Single and paired replacements in a minibinder for a STAS domain-containing protein

The target is a STAS domain-containing protein from Pseudoalteromonas.

Target sequence: MFSVHGQWQIDITPPTVFVNLVGAFNSEGVAALVQEARTRWQDYQPGQLHCAVVNLSQFEMTTADSIAALKAYCKDMEQRGYRQIDYIGIDALTRKFICELWTESDIKVQMYLDVAAYLSQHPSYRGAASWLD

Starting binder sequence: SSLLDEIIEVARQEAGKLSPDLGARVRRAMDEVEAEQAALIAASGPLTEEEEDELINRAILAVVAARRRQRQ

Co-folded model of the target and the binder:
Amino acid sequence: MFSVHGQWQIDITPPTVFVNLVGAFNSEGVAALVQEARTRWQDYQPGQLHCAVVNLSQFEMTTADSIAALKAYCKDMEQRGYRQIDYIGIDALTRKFICELWTESDIKVQMYLDVAAYLSQHPSYRGAASWLD
Amino acid sequence: SSLLDEIIEVARQEAGKLSPDLGARVRRAMDEVEAEQAALIAASGPLTEEEEDELINRAILAVVAARRRQRQ
């Protein structure tokens, strides 16, 4: 058994979940992240949370053996009523992983260069999480 | 093309954004990943999920390691 690698913050302001991911994740780190996300959304009715904003500007990688668990989580998000996912700060390598995760989904995926670009399009989200300033 | 093939292609593009020494390290790592991919396919046919995951991890780690060195 390996220790959890990776750091994250999850903040919720309905209808939106704000996630910040930092560093390199192993499979244990991904499992812990998705378990916390699943636990947090149980306080809401299906469809009450339907947008996610995921900051990847400090994210480095996840191991490929985590892809199956992430795809399962993506399906859970669709079943809960998520319709839109916004990604911030994606590099070219991470973009390939994100596209792979959503290959079979019709959820709306949008990508933004950085937090400043995101807030220029979504100014009402300023302050929704500590990293959205 | 497979996720592995796409990762290798992107890693080579990312090598161009690194210093010459670090970029060369990434390109060599991609050549080695492709050589092992070809050898495995020749020996036993299409890669298993485990084989593909291992090669993807090697490709990504080479890029991450090079990026970390460039930041130092």

All structures and binding outcomes here are predictions from modeled complexes, not measurements.

Is the binder with isoleucine 60 changed to threonine stronger or weaker than the starting design? It is predicted to be stronger. On the binder's third helix, Ile60 rests against the target's Met61 and Phe97. The smaller, more polar threonine keeps only Met61, while the binder's Ile7 and Ile56 now reach Phe97, so trimming this side chain may let its neighbors settle closer. This variant becomes the parent sequence, the best design so far, on which the next round builds.

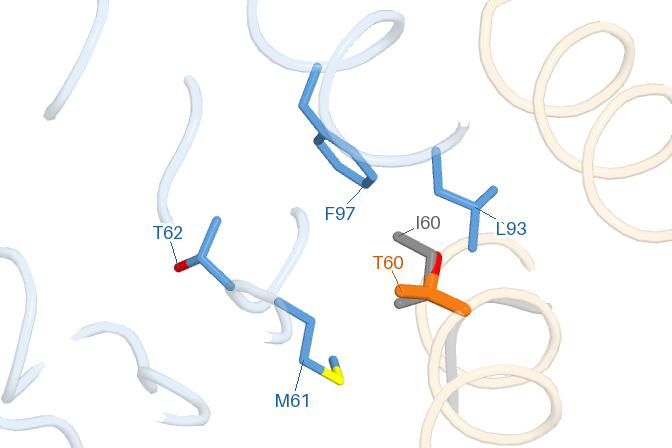
Isoleucine 60 to threonine, with the old side chain in gray, the new one in orange, and target residues Met61, Thr62, Leu93 and Phe97 in blue. Throughout, dashed lines are the polar contacts of just the one model drawn; a bond that most other predictions lack is treated as absent in the text.

Would changing glutamate 54 to alanine give a better binder than the parent sequence? No, the prediction is an equivalent binder. Neither side chain at this third-helix position keeps in contact with the target, which probably explains why removing the charge matters so little. Glu54 stays.

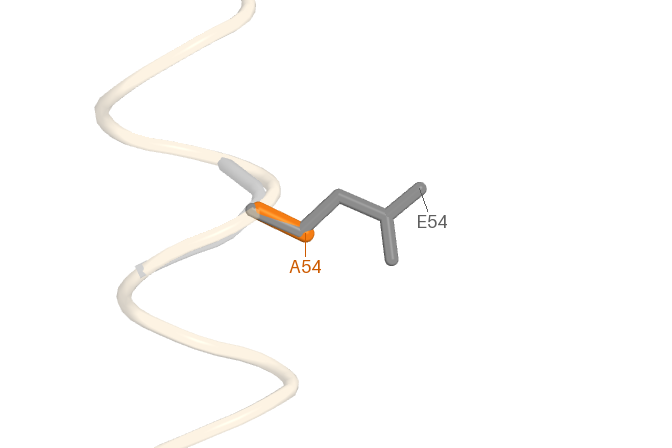
Glutamate 54 to alanine, with no target residue near enough to be drawn.

If valine 64 to asparagine and arginine 68 to asparagine were adopted together, would they be worth keeping? No, predicted binding declines sharply. On the third helix, Val64 lies against the target's Glu60 and Met61, and Arg68 forms a salt bridge with that same glutamate. The variant cannot be placed reliably on the target. Asparagine offers neither a nonpolar surface nor a positive charge, so either loss could be responsible, and both replacements are dropped.

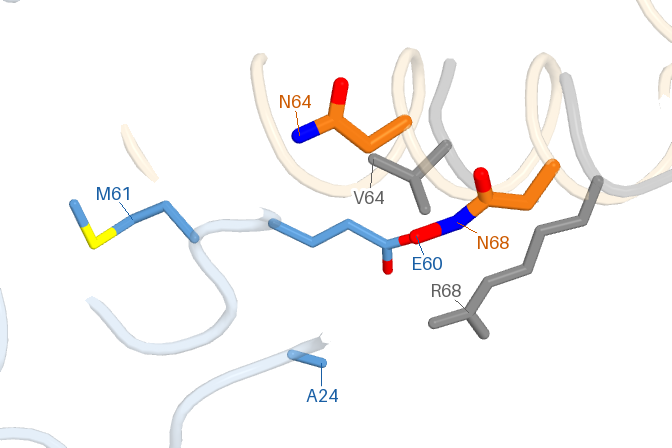
Valine 64 to asparagine and arginine 68 to asparagine, beside the target's Ala24, Glu60 and Met61.

Would the valine 10 to methionine variant outcompete the parent sequence for the target? No, it is expected to lose by a wide margin. Val10, on the first helix, fits against the target's Ala92, Leu93 and Lys96, whereas the methionine variant has no convincing bound arrangement. Both residues are hydrophobic, so the likely trouble is length, with too little room where the two helices meet.

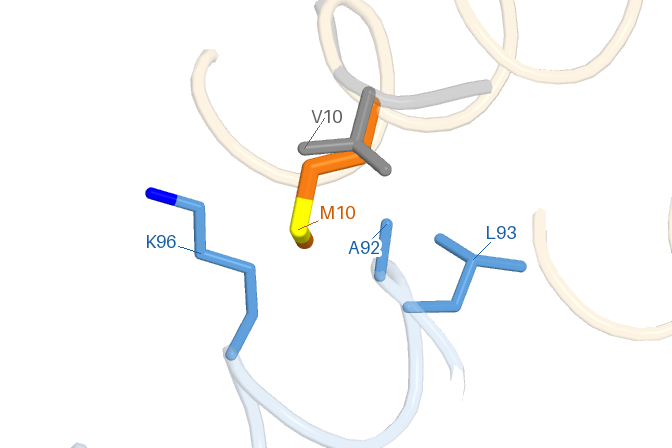
Valine 10 to methionine, laid onto the parent's pose, with target residues Ala92, Leu93 and Lys96.

Is a variant combining aspartate 53 to glutamate with threonine 60 to isoleucine a stronger or weaker binder? Weaker, by prediction. On the third helix, Asp53 touches the target's Ala64, and the longer glutamate also reaches the target's Asp65, bringing like charges together. Binder position 60 still meets the target's Met61, but the binder's Ile7 and Ile56 lose the target's Phe97. Undoing the first round could explain the decline, though the glutamate may contribute. The parent sequence stands.

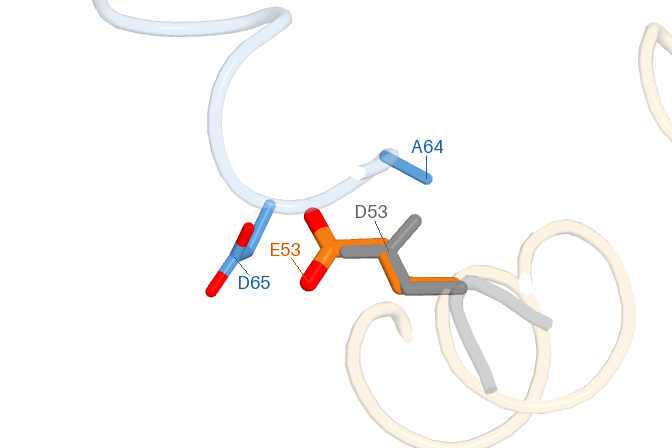
Aspartate 53 to glutamate, near the target's Ala64 and Asp65.

Would changing threonine 60 to methionine give a better binder? No, the modeled binding is about the same. Methionine keeps the target's Met61 and extends to its Leu93 and Phe97. Meanwhile, the binder's Leu3 parts from the target's Lys96, and the binder's Ile56 from Phe97, so gains and losses may cancel. Since a long, flexible side chain is tolerated, isoleucine's disadvantage may lie in its shape more than its size. Thr60 is retained.

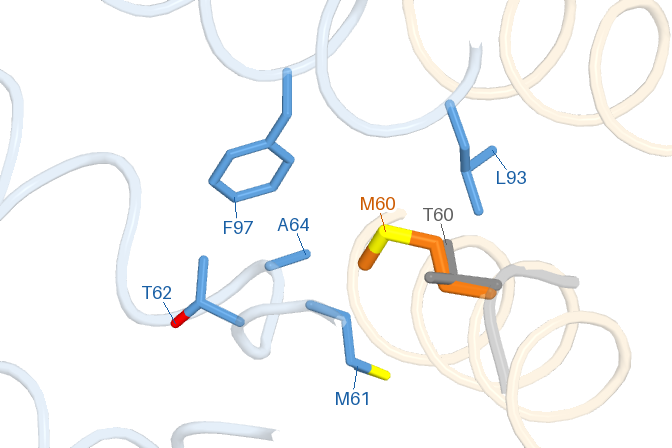
Threonine 60 to methionine, among target residues Met61, Thr62, Ala64, Leu93 and Phe97.

If leucine 3 to glutamate were adopted, would it be worth keeping? No, computed binding falls steeply. In the parent sequence, Leu3 sits near the start of the first helix and leans on the target's Lys96. Glutamate might seem a natural partner for lysine, yet no dependable complex emerges. The position probably needs a nonpolar surface, and an acid may also be repelled by the target's nearby Glu100.

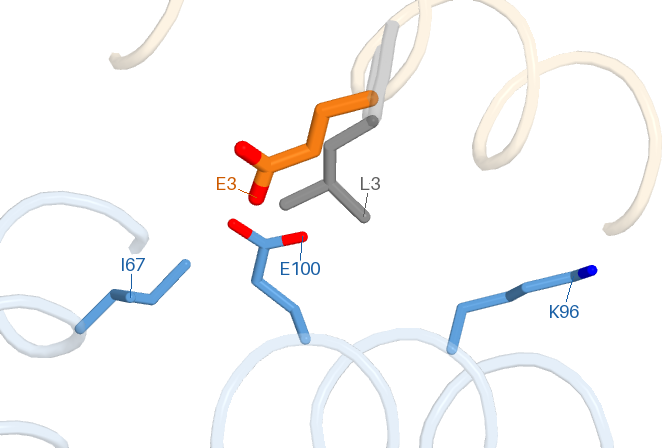
Leucine 3 to glutamate, laid onto the parent's pose, with the target's Ile67, Lys96 and Glu100.

Would the valine 10 to glycine variant outcompete the parent sequence? Yes, the prediction is that it would. Glycine only grazes the target's Ala92, Leu93 and Lys96, where valine sits snugly. Farther along the first helix, however, Gln13 gains contact with the target's Ala92, and Glu14 with its Asp91, despite the matching charges. The binder's Leu3 and Ile7 give up the target's Lys96, and the binder's Asn57 leaves the target's Thr63.

Glycine usually destabilizes a helix, but here removing the side chain may let the helix settle closer to the target's Ala92. That reading also fits methionine's poor showing at this position. Gly10 joins Thr60 in the parent sequence.

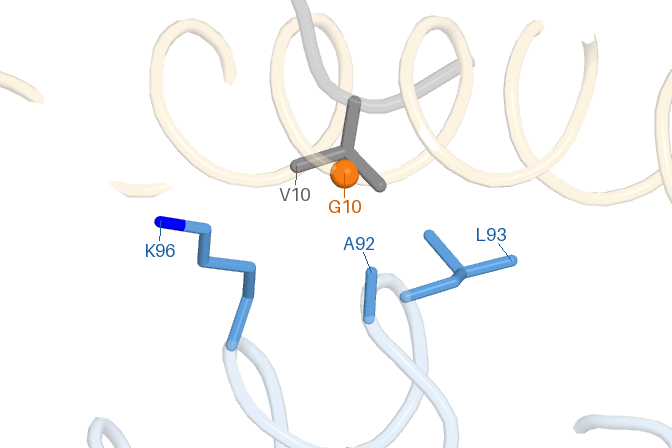
Valine 10 to glycine, opposite target residues Ala92, Leu93 and Lys96.

Is the glutamate 14 to aspartate variant stronger or weaker than this new parent sequence? It is predicted to be much weaker. The binder's Glu14 lies against the target's Asp91 and Ala92 and hydrogen bonds to the Ala92 backbone. With aspartate, the binder's placement becomes uncertain. The charge is unchanged, which points to reach: a side chain one carbon shorter may miss the hydrogen bond while still being repelled by Asp91.

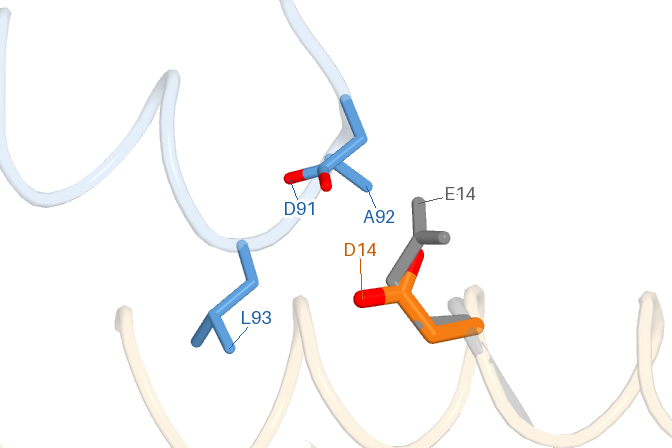
Glutamate 14 to aspartate, laid onto the parent's pose, with the target's Asp91, Ala92 and Leu93.

Would changing leucine 61 to proline give a better binder? No, a far worse one is expected. The binder's Leu61 presses against the target's Met61, and the proline variant finds no well-defined way to bind. Proline lacks the backbone hydrogen bond donor that a helix relies on, so it probably distorts the third helix as well as removing a hydrophobic contact.

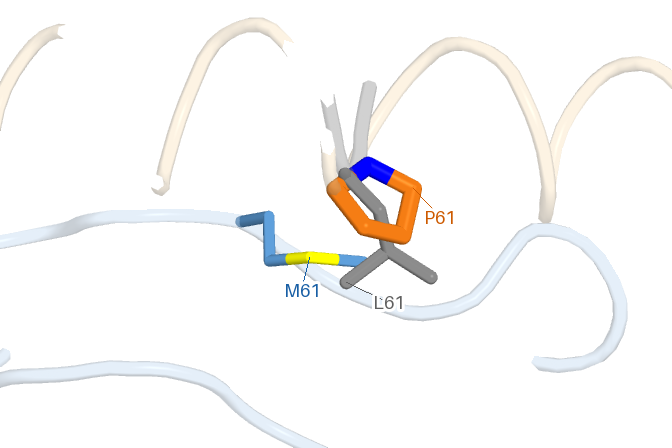
Leucine 61 to proline, laid onto the parent's pose, beside the target's Met61.

If aspartate 53 to glutamate were adopted alone, would it be worth keeping? No, predicted binding drops a long way. As before, glutamate keeps the target's Ala64 and adds its Asp65. Repulsion between the acids is a plausible cost, although so small a change in contacts does not readily explain so large a decline. Asp53 stays.

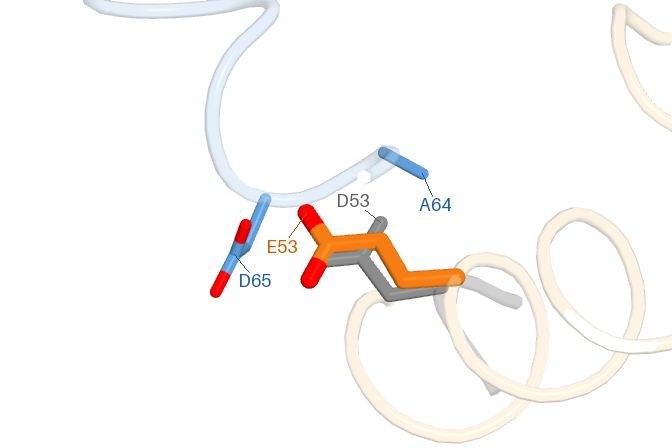
Aspartate 53 to glutamate, with target residues Ala64 and Asp65.

Would a variant with leucine 3 to phenylalanine and arginine 67 to lysine outcompete the parent sequence? Yes, it is predicted to. In this parent, Leu3 touches only the target's Glu100, while phenylalanine also reaches the target's hydrophobic Ile67 and Phe97. On the third helix, Lys67 preserves arginine's salt bridge to the target's Asp91. The ring's broader packing is the visible difference, but neither replacement is tested alone, so the credit belongs to the pair. Both enter the parent sequence.

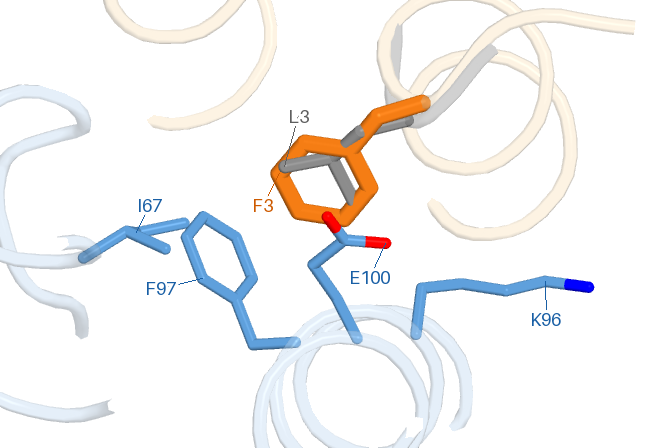
Leucine 3 to phenylalanine, with the target's Ile67, Lys96, Phe97 and Glu100.

Is a variant with glutamate 9 to aspartate and asparagine 57 to isoleucine stronger or weaker? Its computed binding is weaker. On the first helix, Glu9 only brushes the target's Lys96, whereas aspartate lies against it and forms a salt bridge. On the third, Asn57 hydrogen bonds to the backbone of the target's Ala64. Isoleucine's side chain cannot do so, and it hardly reaches the target's Thr63 and Ala64. The lost hydrogen bond may outweigh the new salt bridge, though this round cannot separate them. Neither replacement is kept.

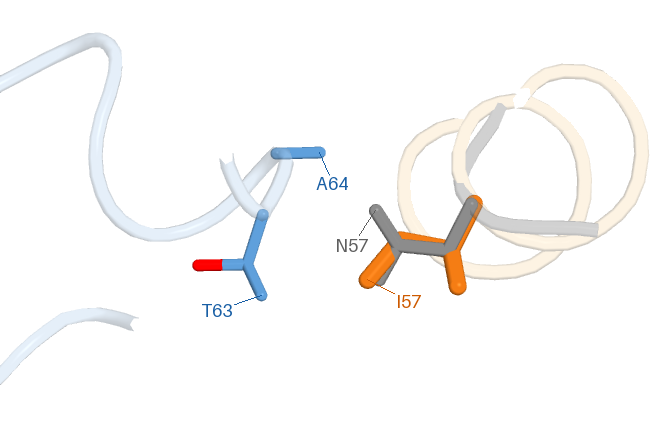
Asparagine 57 to isoleucine, next to target residues Thr63 and Ala64.

Would changing aspartate 53 to tyrosine give a better binder? No, the prediction is a much worse one. Tyrosine loses aspartate's contact with the target's Ala64 and finds no lasting partner. The binder also shifts, and its Thr60 comes away from the target's Met61. The bulky ring apparently cannot be accommodated in the original arrangement.

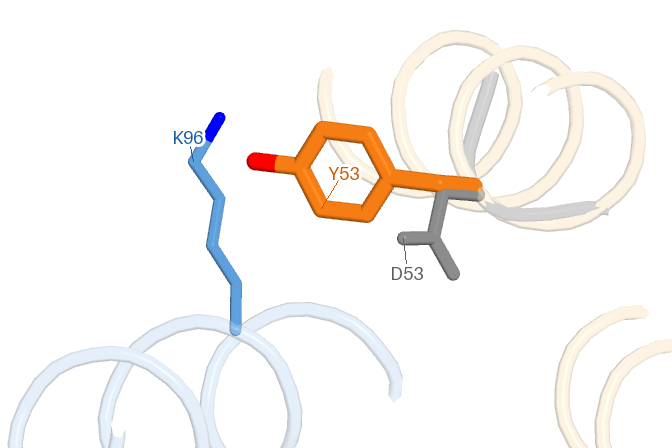
Aspartate 53 to tyrosine, with the parent binder laid onto the new pose and the target's Lys96 drawn.

If glutamate 9 to lysine and aspartate 53 to glutamate were adopted together, would they be worth keeping? Not especially, as predicted binding barely changes. Binder position 9 only skims the target's Lys96 either way, and the binder's Glu53 again touches the target's Ala64 and Asp65. Yet the heavy penalty for Glu53 alone is absent. Lys9 may compensate by making the binder less negative, or a parent carrying Phe3 and Lys67 may be more forgiving; the contacts do not settle it. The parent sequence is unchanged.

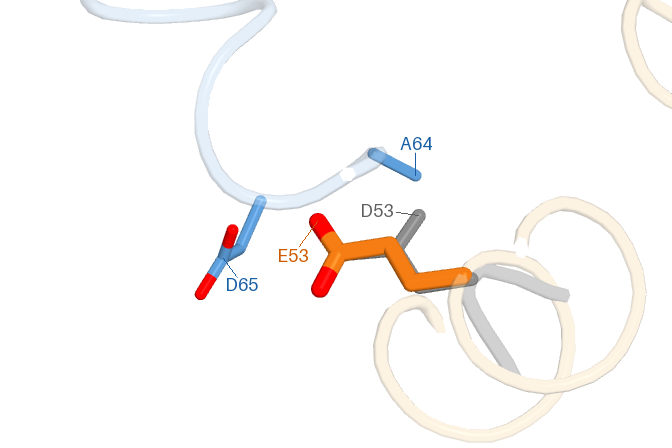
Aspartate 53 to glutamate, alongside the target's Ala64 and Asp65.

Would a variant with glutamate 6 to aspartate and glutamate 9 to valine outcompete the parent sequence? Plausibly not, since they are modeled as evenly matched. On the first helix, Glu6 lies along the target's Lys96 and forms a salt bridge with it. The shorter aspartate keeps the contact but loses the bridge, while Val9 meets Lys96 more fully than Glu9 does. These effects may offset each other, or both may be small. Neither replacement is carried forward.

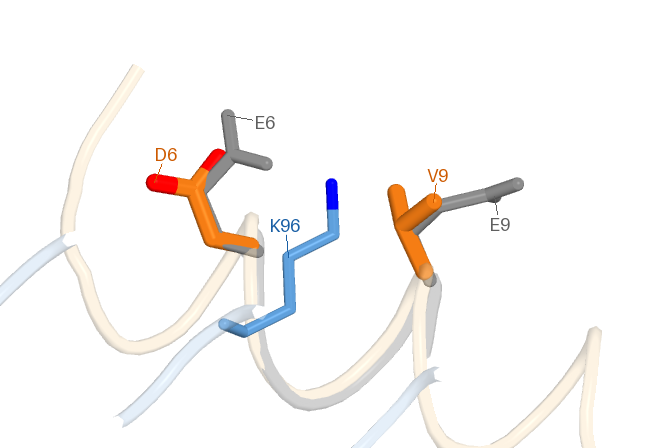
Glutamate 6 to aspartate and glutamate 9 to valine, around the target's Lys96.

The best design overall carries leucine 3 to phenylalanine, valine 10 to glycine, isoleucine 60 to threonine and arginine 67 to lysine. Its interface is modeled with confidence, and it is predicted to bind far better than the starting design.

Final binder sequence: SSFLDEIIEGARQEAGKLSPDLGARVRRAMDEVEAEQAALIAASGPLTEEEEDELINRATLAVVAAKRRQRQ

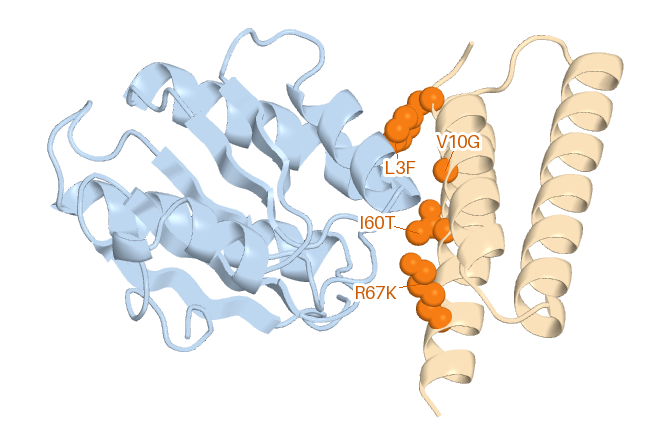
The whole final complex, with the target in pale blue, the binder in pale orange, and side chains that differ from the start as orange spheres.

For this target, the predictions favor a binder that covers the hydrophobic Met61, Leu93 and Phe97 with largely nonpolar side chains, here Phe3, Ile7, Leu61, Val63 and Val64. At binder position 60, threonine or methionine is preferred to isoleucine. On the first helix, they favor minimal bulk at position 10 and a glutamate at 14, long enough to reach the backbone of the target's Ala92. Around the target's Ala64, the favored binder places Asp53, Ile56 and a hydrogen-bonding Asn57. Its positive charges face the target's acids, with Lys67 at Asp91 and Arg68 and Arg71 at Glu60, although none of these salt bridges is tested alone.

Binder positions 6, 9 and 54 appear more tolerant. The predictions disfavor an acid at 3, a long side chain at 10, a shortened one at 14, proline at 61 and the asparagine pair at 64 and 68. They also disfavor tyrosine at 53, and make glutamate there a risk that depends on the rest of the sequence.